# A minibinder for a Streptomyces SnoaL-like protein

Our target was a SnoaL-like domain-containing protein from Streptomyces.

Its sequence: MDDTPAHVVEAAFRHYRSQDREAALPLYADDFTFTSPQDDHIDKAAFFERCFPTADRLTEQRLLHVTPADQEVVFAHYEYELTTGERHRNVEAITVRDGLIREVQVFFGGKV

The starting minibinder: RKLTLDDVEELAEKYNVEPYANFARYAIKRGIPADEYLNAEYALFDHGEDARKYIDELRELVAA

The predicted pose of the binder on its target:
């Protein structure tokens, strides 16, 4: 497995789209936290219970850019289409350390 | 020059884009170079006029 930050993040998005929880789980550290406008530093178990399954609400998600921001943080820009046809764009700041995702912070960009 | 949290607060209020300012706040607190996160902000908000004006003015501050 290629464990560069960008490749880890790309794999995480791929497993989210395919809903492959078994393949996604080992990409995340045990002390992982997830933050969004709706969730404040929830842990790995809560993330996989509440956030990972939300792919069912999407008809499409497209990863646009994966850009290193510093030694540990990658910015992942993506668009997604809801079952309503509405499209949105977000960026995630994803901290990768030792080949594992340790933190994700989601920032909304609004409707496209 | 370097952007400060005060710069972000002032411009976010001016353009009424408070929710969109959270990304710049994160990047400043983390110490990410302005050229990196302003380009990332453009990619995020290339569809929102007020957000683009906000980012444009942040860029002008950096260039000053």

Every structure and every verdict on binding here came from computation, and none from experiment.

## Helix 2, the following loop and the target's sheet

The first candidate changed the binder's arginine 30 to histidine, and the predicted outcome for engagement of the target was a loss. From helix 2, Arg30 had formed salt bridges with the target's Asp70 and Glu72 while resting against Val73. With histidine, the binder could not be placed reliably. Histidine is shorter and mostly uncharged at neutral pH, so it was probably a poor partner for that acidic loop. The starting sequence remained our working design.

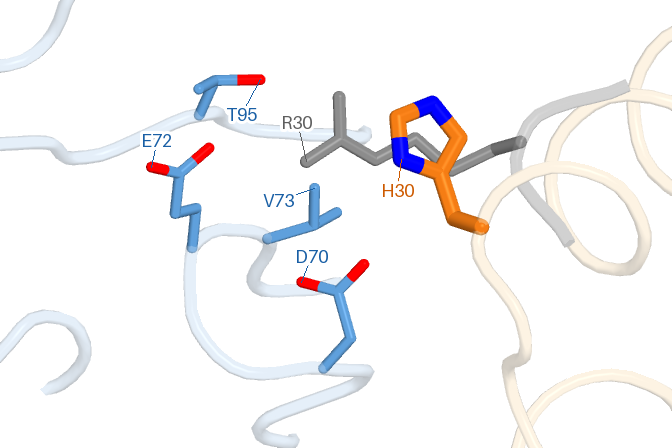
Arginine 30 to histidine, with the old side chain in gray, the new one in orange, and the target's Asp70, Glu72, Val73 and Thr95 in blue. The close-ups each come from a single predicted structure, whose polar contacts are dashed; the discussion ignores those that don't recur across predictions.

Next came isoleucine 32 to valine, in the binder's loop after helix 2. Per the model, binding moved downward relative to the working design. Ile32 had leaned on the target's Ala69 and Phe75, and the variant's position on the target was uncertain. Valine is just one carbon smaller, which suggests that reach mattered here. Isoleucine stayed.

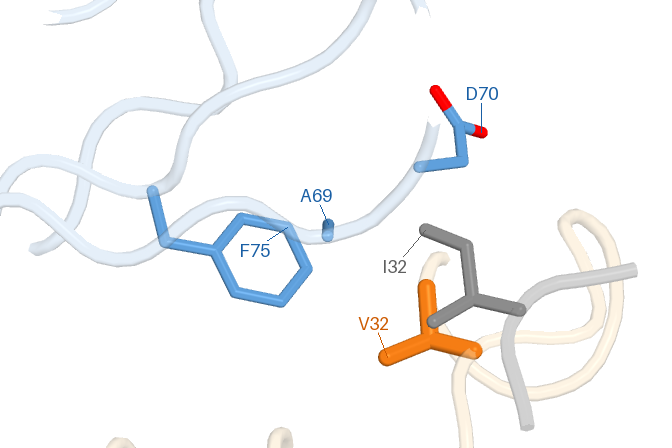
Isoleucine 32 to valine, beside the target's Ala69, Asp70 and Phe75.

Back on helix 2, arginine 30 to leucine appeared highly detrimental to predicted binding. No dependable arrangement of the complex emerged, so we can only reason from the old contacts. Leucine might cover the target's Val73, but it has no charge to offer Asp70 and Glu72.

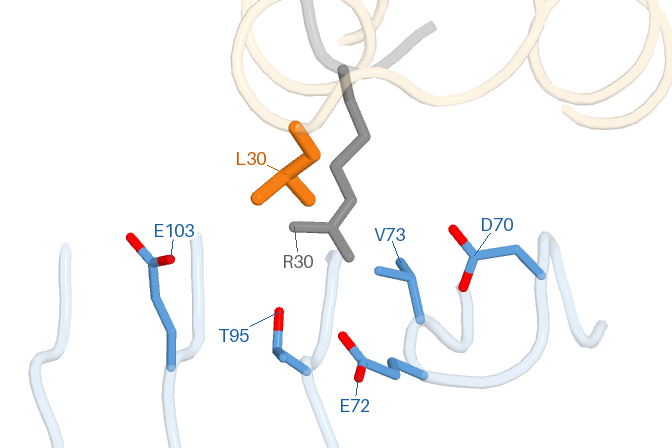
Arginine 30 to leucine, with the target's Asp70, Glu72, Val73, Thr95 and Glu103.

As for the binder's phenylalanine 23 to aspartate, modelled binding suffered badly. The ring of Phe23 had extended from helix 2 onto Phe75, Val91 and Phe107, a hydrophobic patch on the target's strands. The variant had no trustworthy placement. Aspartate would remove that packing and put a charge where shedding water is costly, and either could account for the result.

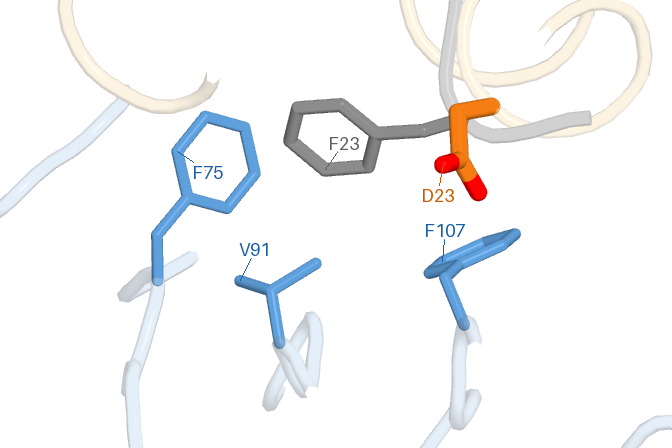
Phenylalanine 23 to aspartate, overlaid on the earlier design's pose, with the target's Phe75, Val91 and Phe107.

One helical turn along, we come to tyrosine 26 to leucine, whose computed binding outlook was strongly negative. Tyr26 had lain across the target's Ala93, Gln105 and Phe107. The prediction could not settle where the leucine variant sat. Hydrophobic character alone was apparently insufficient, perhaps because a broad, flat ring spans this surface better than a short, branched chain.

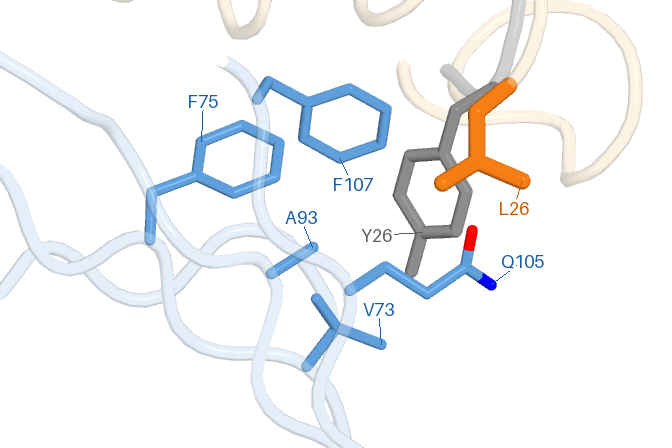
Tyrosine 26 to leucine, superimposed on the earlier design's pose, near the target's Ala93, Gln105 and Phe107.

The next candidate took the binder's phenylalanine 23 to lysine, and the predicted result for target engagement was a large loss. Again there was no reliable complex to inspect. Both signs of charge had now fared poorly opposite the target's Phe75, Val91 and Phe107, pointing to a need for nonpolar bulk. The working design was still the starting sequence.

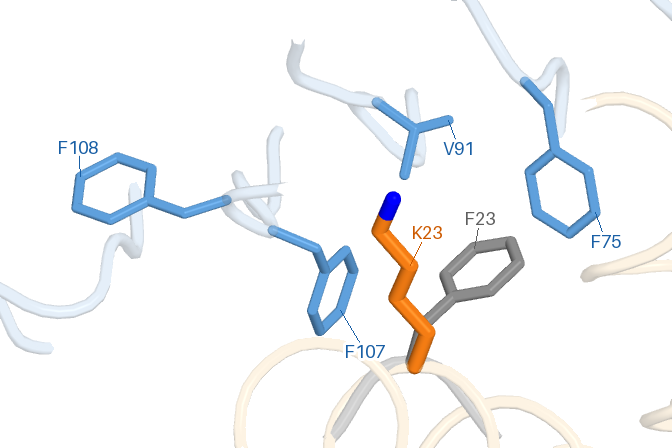
Phenylalanine 23 to lysine, laid onto the earlier design's pose, with the target's Phe75, Val91, Phe107 and Phe108.

## Around the hydrophobic patch

With glutamate 36 to isoleucine, on the binder's helix 3, modelled binding moved upward. Glu36 had only grazed the target's Thr67, Pro68 and Ala69, whereas Ile36 settled against Ala69. A plausible reading is that a charged group with little to do gave way to a nonpolar side chain suited to alanine's methyl group. Ile36 joined the working design.

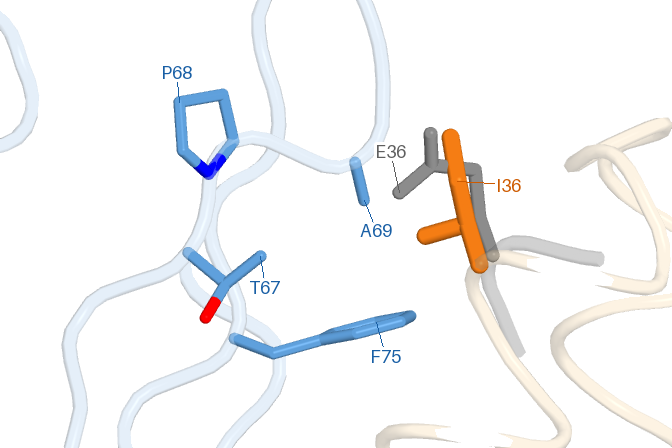
Glutamate 36 to isoleucine, with the target's Thr67, Pro68, Ala69 and Phe75.

On that background, the binder's tyrosine 26 to arginine looked very damaging to predicted binding. Where tyrosine had covered the target's Ala93, Gln105 and Phe107, arginine gave no bound arrangement we could trust. It has the length that leucine lacked, but it is flexible and charged. Together the two replacements suggested that the aromatic ring mattered, and Tyr26 stayed.

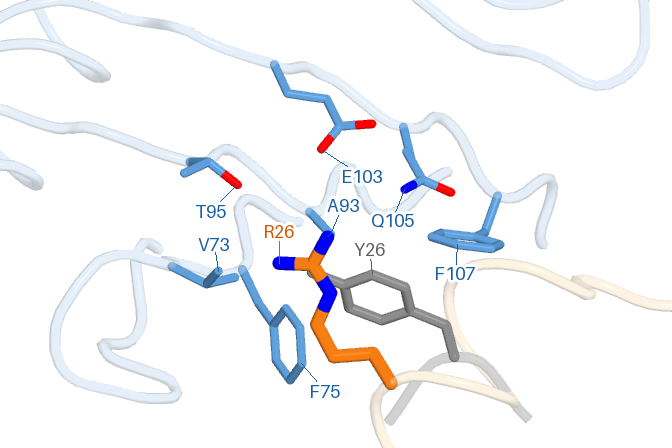
Tyrosine 26 to arginine, overlaid on the earlier design's pose, among target residues including Ala93, Gln105 and Phe107.

In the case of tyrosine 20 to asparagine, in the binder's loop before helix 2, computed binding improved. Tyr20 had rested on the target's Phe108 and Gly109, while Asn20 made a hydrogen bond to the backbone of Phe108. A small amide is well suited to an accessible peptide group, and that bond may have been worth more than the ring's packing. Asn20 was carried forward alongside Ile36.

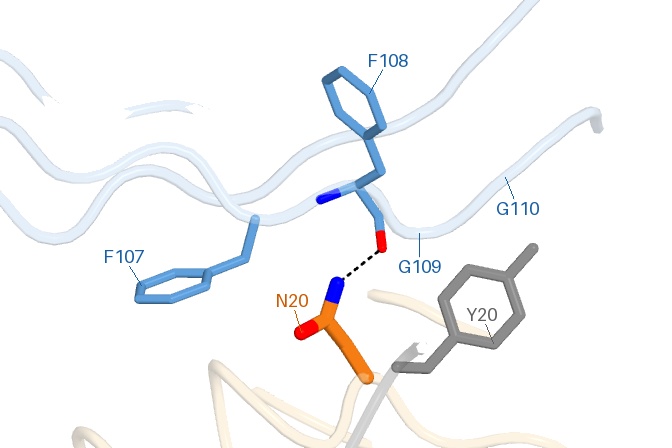
Tyrosine 20 to asparagine, beside the target's Phe107, Phe108, Gly109 and Gly110.

For alanine 40 to leucine, on helix 3, the predicted binding outlook was negative. Ala40 had sat against the target's Phe75 and made a backbone hydrogen bond to His77. Leu40 touched Phe75, His77 and Val91, but the hydrogen bond was gone, and the binder's Ala43 lost its own packing against His77. The extra bulk may have propped the helix away from the sheet, gaining contact locally at a neighbor's expense. Alanine was retained.

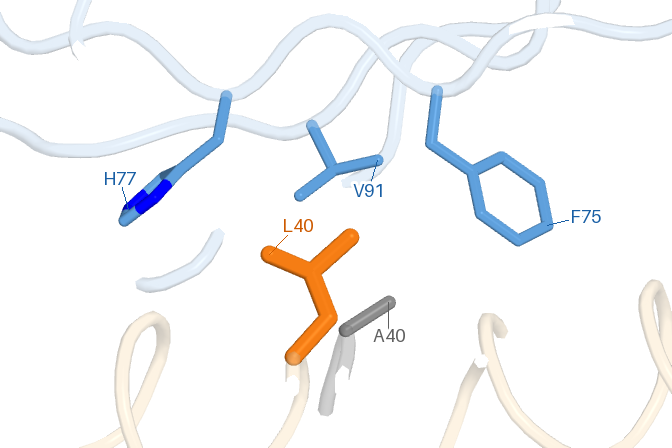
Alanine 40 to leucine, with the target's Phe75, His77 and Val91.

## The target's acidic loop

The binder's arginine 30 to leucine then came up again, now with Asn20 and Ile36 in place. Its computed effect on engagement was a large loss. This time we could read the contacts: Leu30 still lay against the target's Val73, but the salt bridges to Asp70 and Glu72 had vanished. Since the packing survived, charge pairing was probably arginine's main contribution, which also fits the histidine result. Arg30 stayed.

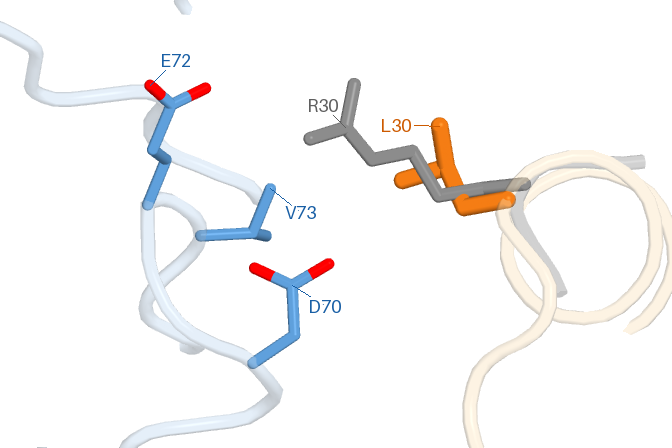
Arginine 30 to leucine, facing the target's Asp70, Glu72 and Val73.

## The strands around the target's Val91 and Phe107

After leucine 44 to serine, on the binder's helix 3, predicted binding fell below that of the working design. Leu44 had nestled among the target's Arg89, Asn90, Val91 and Gly109. Ser44 gave up those contacts and formed a hydrogen bond with His77. Unlike at position 20, a new hydrogen bond did not seem to repay the lost packing, and the replacement was dropped.

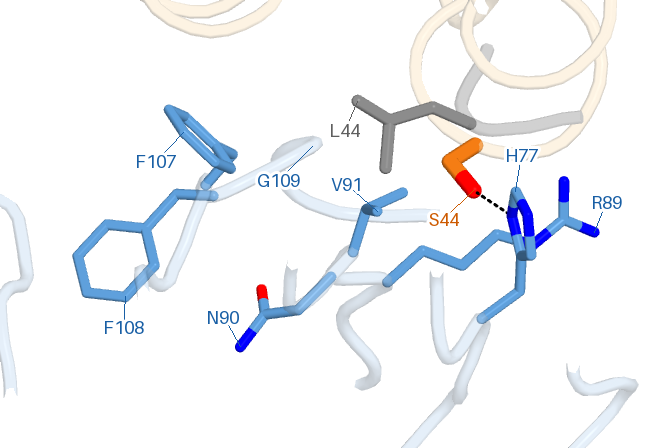
Leucine 44 to serine, with target residues including His77, Arg89, Asn90, Val91 and Gly109.

Asparagine 22 to phenylalanine, on helix 2, appeared severely detrimental to binding in the model. Asn22 had fitted against the target's Phe107, but Phe22 scarcely brushed it. You might expect two aromatic rings to pair well, yet they need the geometry to do so, and the larger side chain may have lacked it here. That weakened contact alone hardly explains the size of the drop. Asn22 remained.

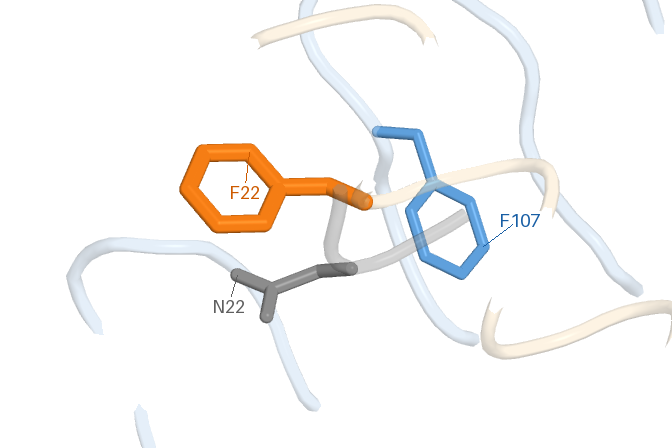
Asparagine 22 to phenylalanine, next to the target's Phe107.

When it came to the binder's leucine 44 to lysine, expected binding suffered. Lys44 kept contact with the target's Val91 and Gly109 and added a hydrogen bond to the backbone of Phe108, but it lost Arg89 and Asn90. Its positive charge may also have been unwelcome near Arg89. As with serine, leucine's broader packing seemed the more valuable, and Leu44 stayed.

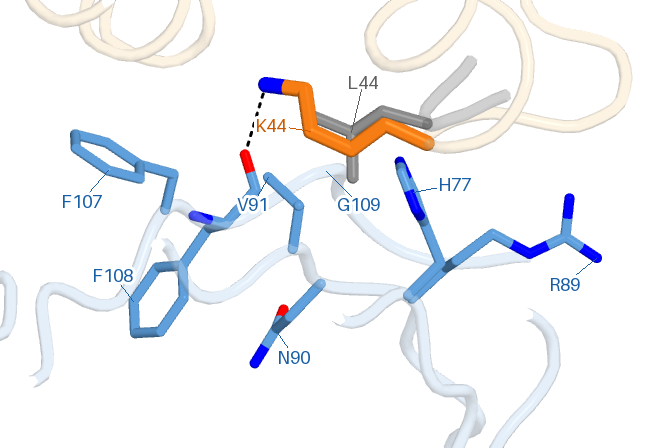
Leucine 44 to lysine, with target residues including Arg89, Asn90, Val91, Phe108 and Gly109.

## The entry to helix 2

For the binder's alanine 21 to histidine, the modelled binding outlook was positive. Neither residue, sitting early in helix 2, kept up any contact with the target, so the contacts do not explain the gain. An effect on the binder's local shape is possible, though only a guess. His21 entered the working design.

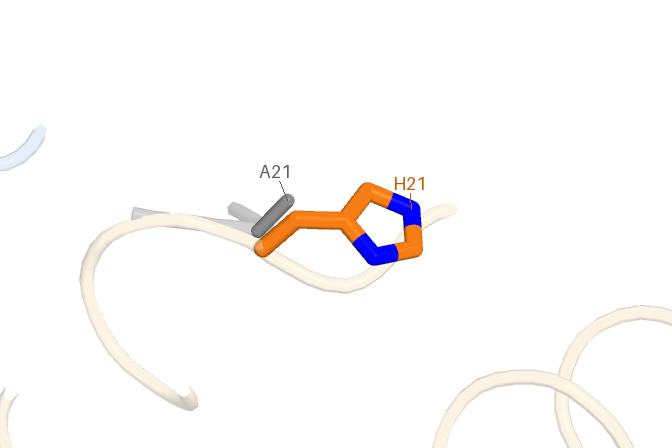
Alanine 21 to histidine, with no target residue near enough to be drawn.

In the adjoining loop, a candidate changed proline 19 to glutamine, and the predicted outcome for engagement was a large loss. Neither side chain touched the target consistently, but other contacts shifted. The binder's Asn20 lost its packing against the target's Phe107, while the binder's Phe45 gained contact with Gly109. Proline restricts the backbone, so it may have held this loop in a useful shape. Pro19 was kept.

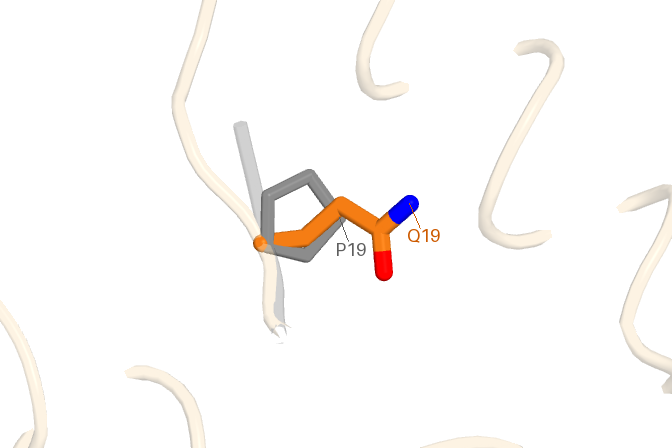
Proline 19 to glutamine, with no target residue close enough to show.

## The interface as a whole

The best design overall carried three replacements: tyrosine 20 to asparagine, alanine 21 to histidine and glutamate 36 to isoleucine. Its predicted binding was far better than that of the start, and its interface was modelled with confidence.

Its sequence: RKLTLDDVEELAEKYNVEPNHNFARYAIKRGIPADIYLNAEYALFDHGEDARKYIDELRELVAA

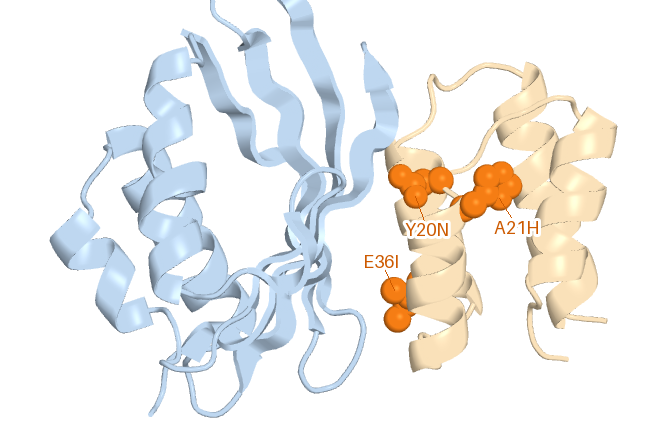
The whole final complex, with the target in pale blue, the binder in pale orange and the side chains that differ from the start as orange spheres.

So what did this target want from a binder? The predictions favored nonpolar cover for its sheet. That meant aromatic rings at binder positions 23 and 26, with phenylalanine on the target's Phe75, Val91 and Phe107, and tyrosine on Ala93, Gln105 and Phe107. It also meant isoleucines at binder positions 32 and 36, both against the target's Ala69 and Phe75 in the final complex, and leucine at 44, reaching His77, Arg89, Asn90, Val91 and Gly109.

Around that core, the predictions favored a long, positive side chain at binder position 30 for the target's Asp70 and Glu72, a small amide at 20 for the backbone of Phe108, and asparagine at 22 against Phe107. Helix 3 lay close to the sheet, where the binder's Ala40 and Ala43 made backbone hydrogen bonds to the target's His77 and Arg89, respectively. The binder's Pro19 and His21 were preferred even without steady contact.

What the predictions argued against, in the binder, was a charge at 23, losing the ring at 26 or the charge at 30, trimming 32, adding bulk at 22 or 40, making 44 polar, and giving up the proline at 19.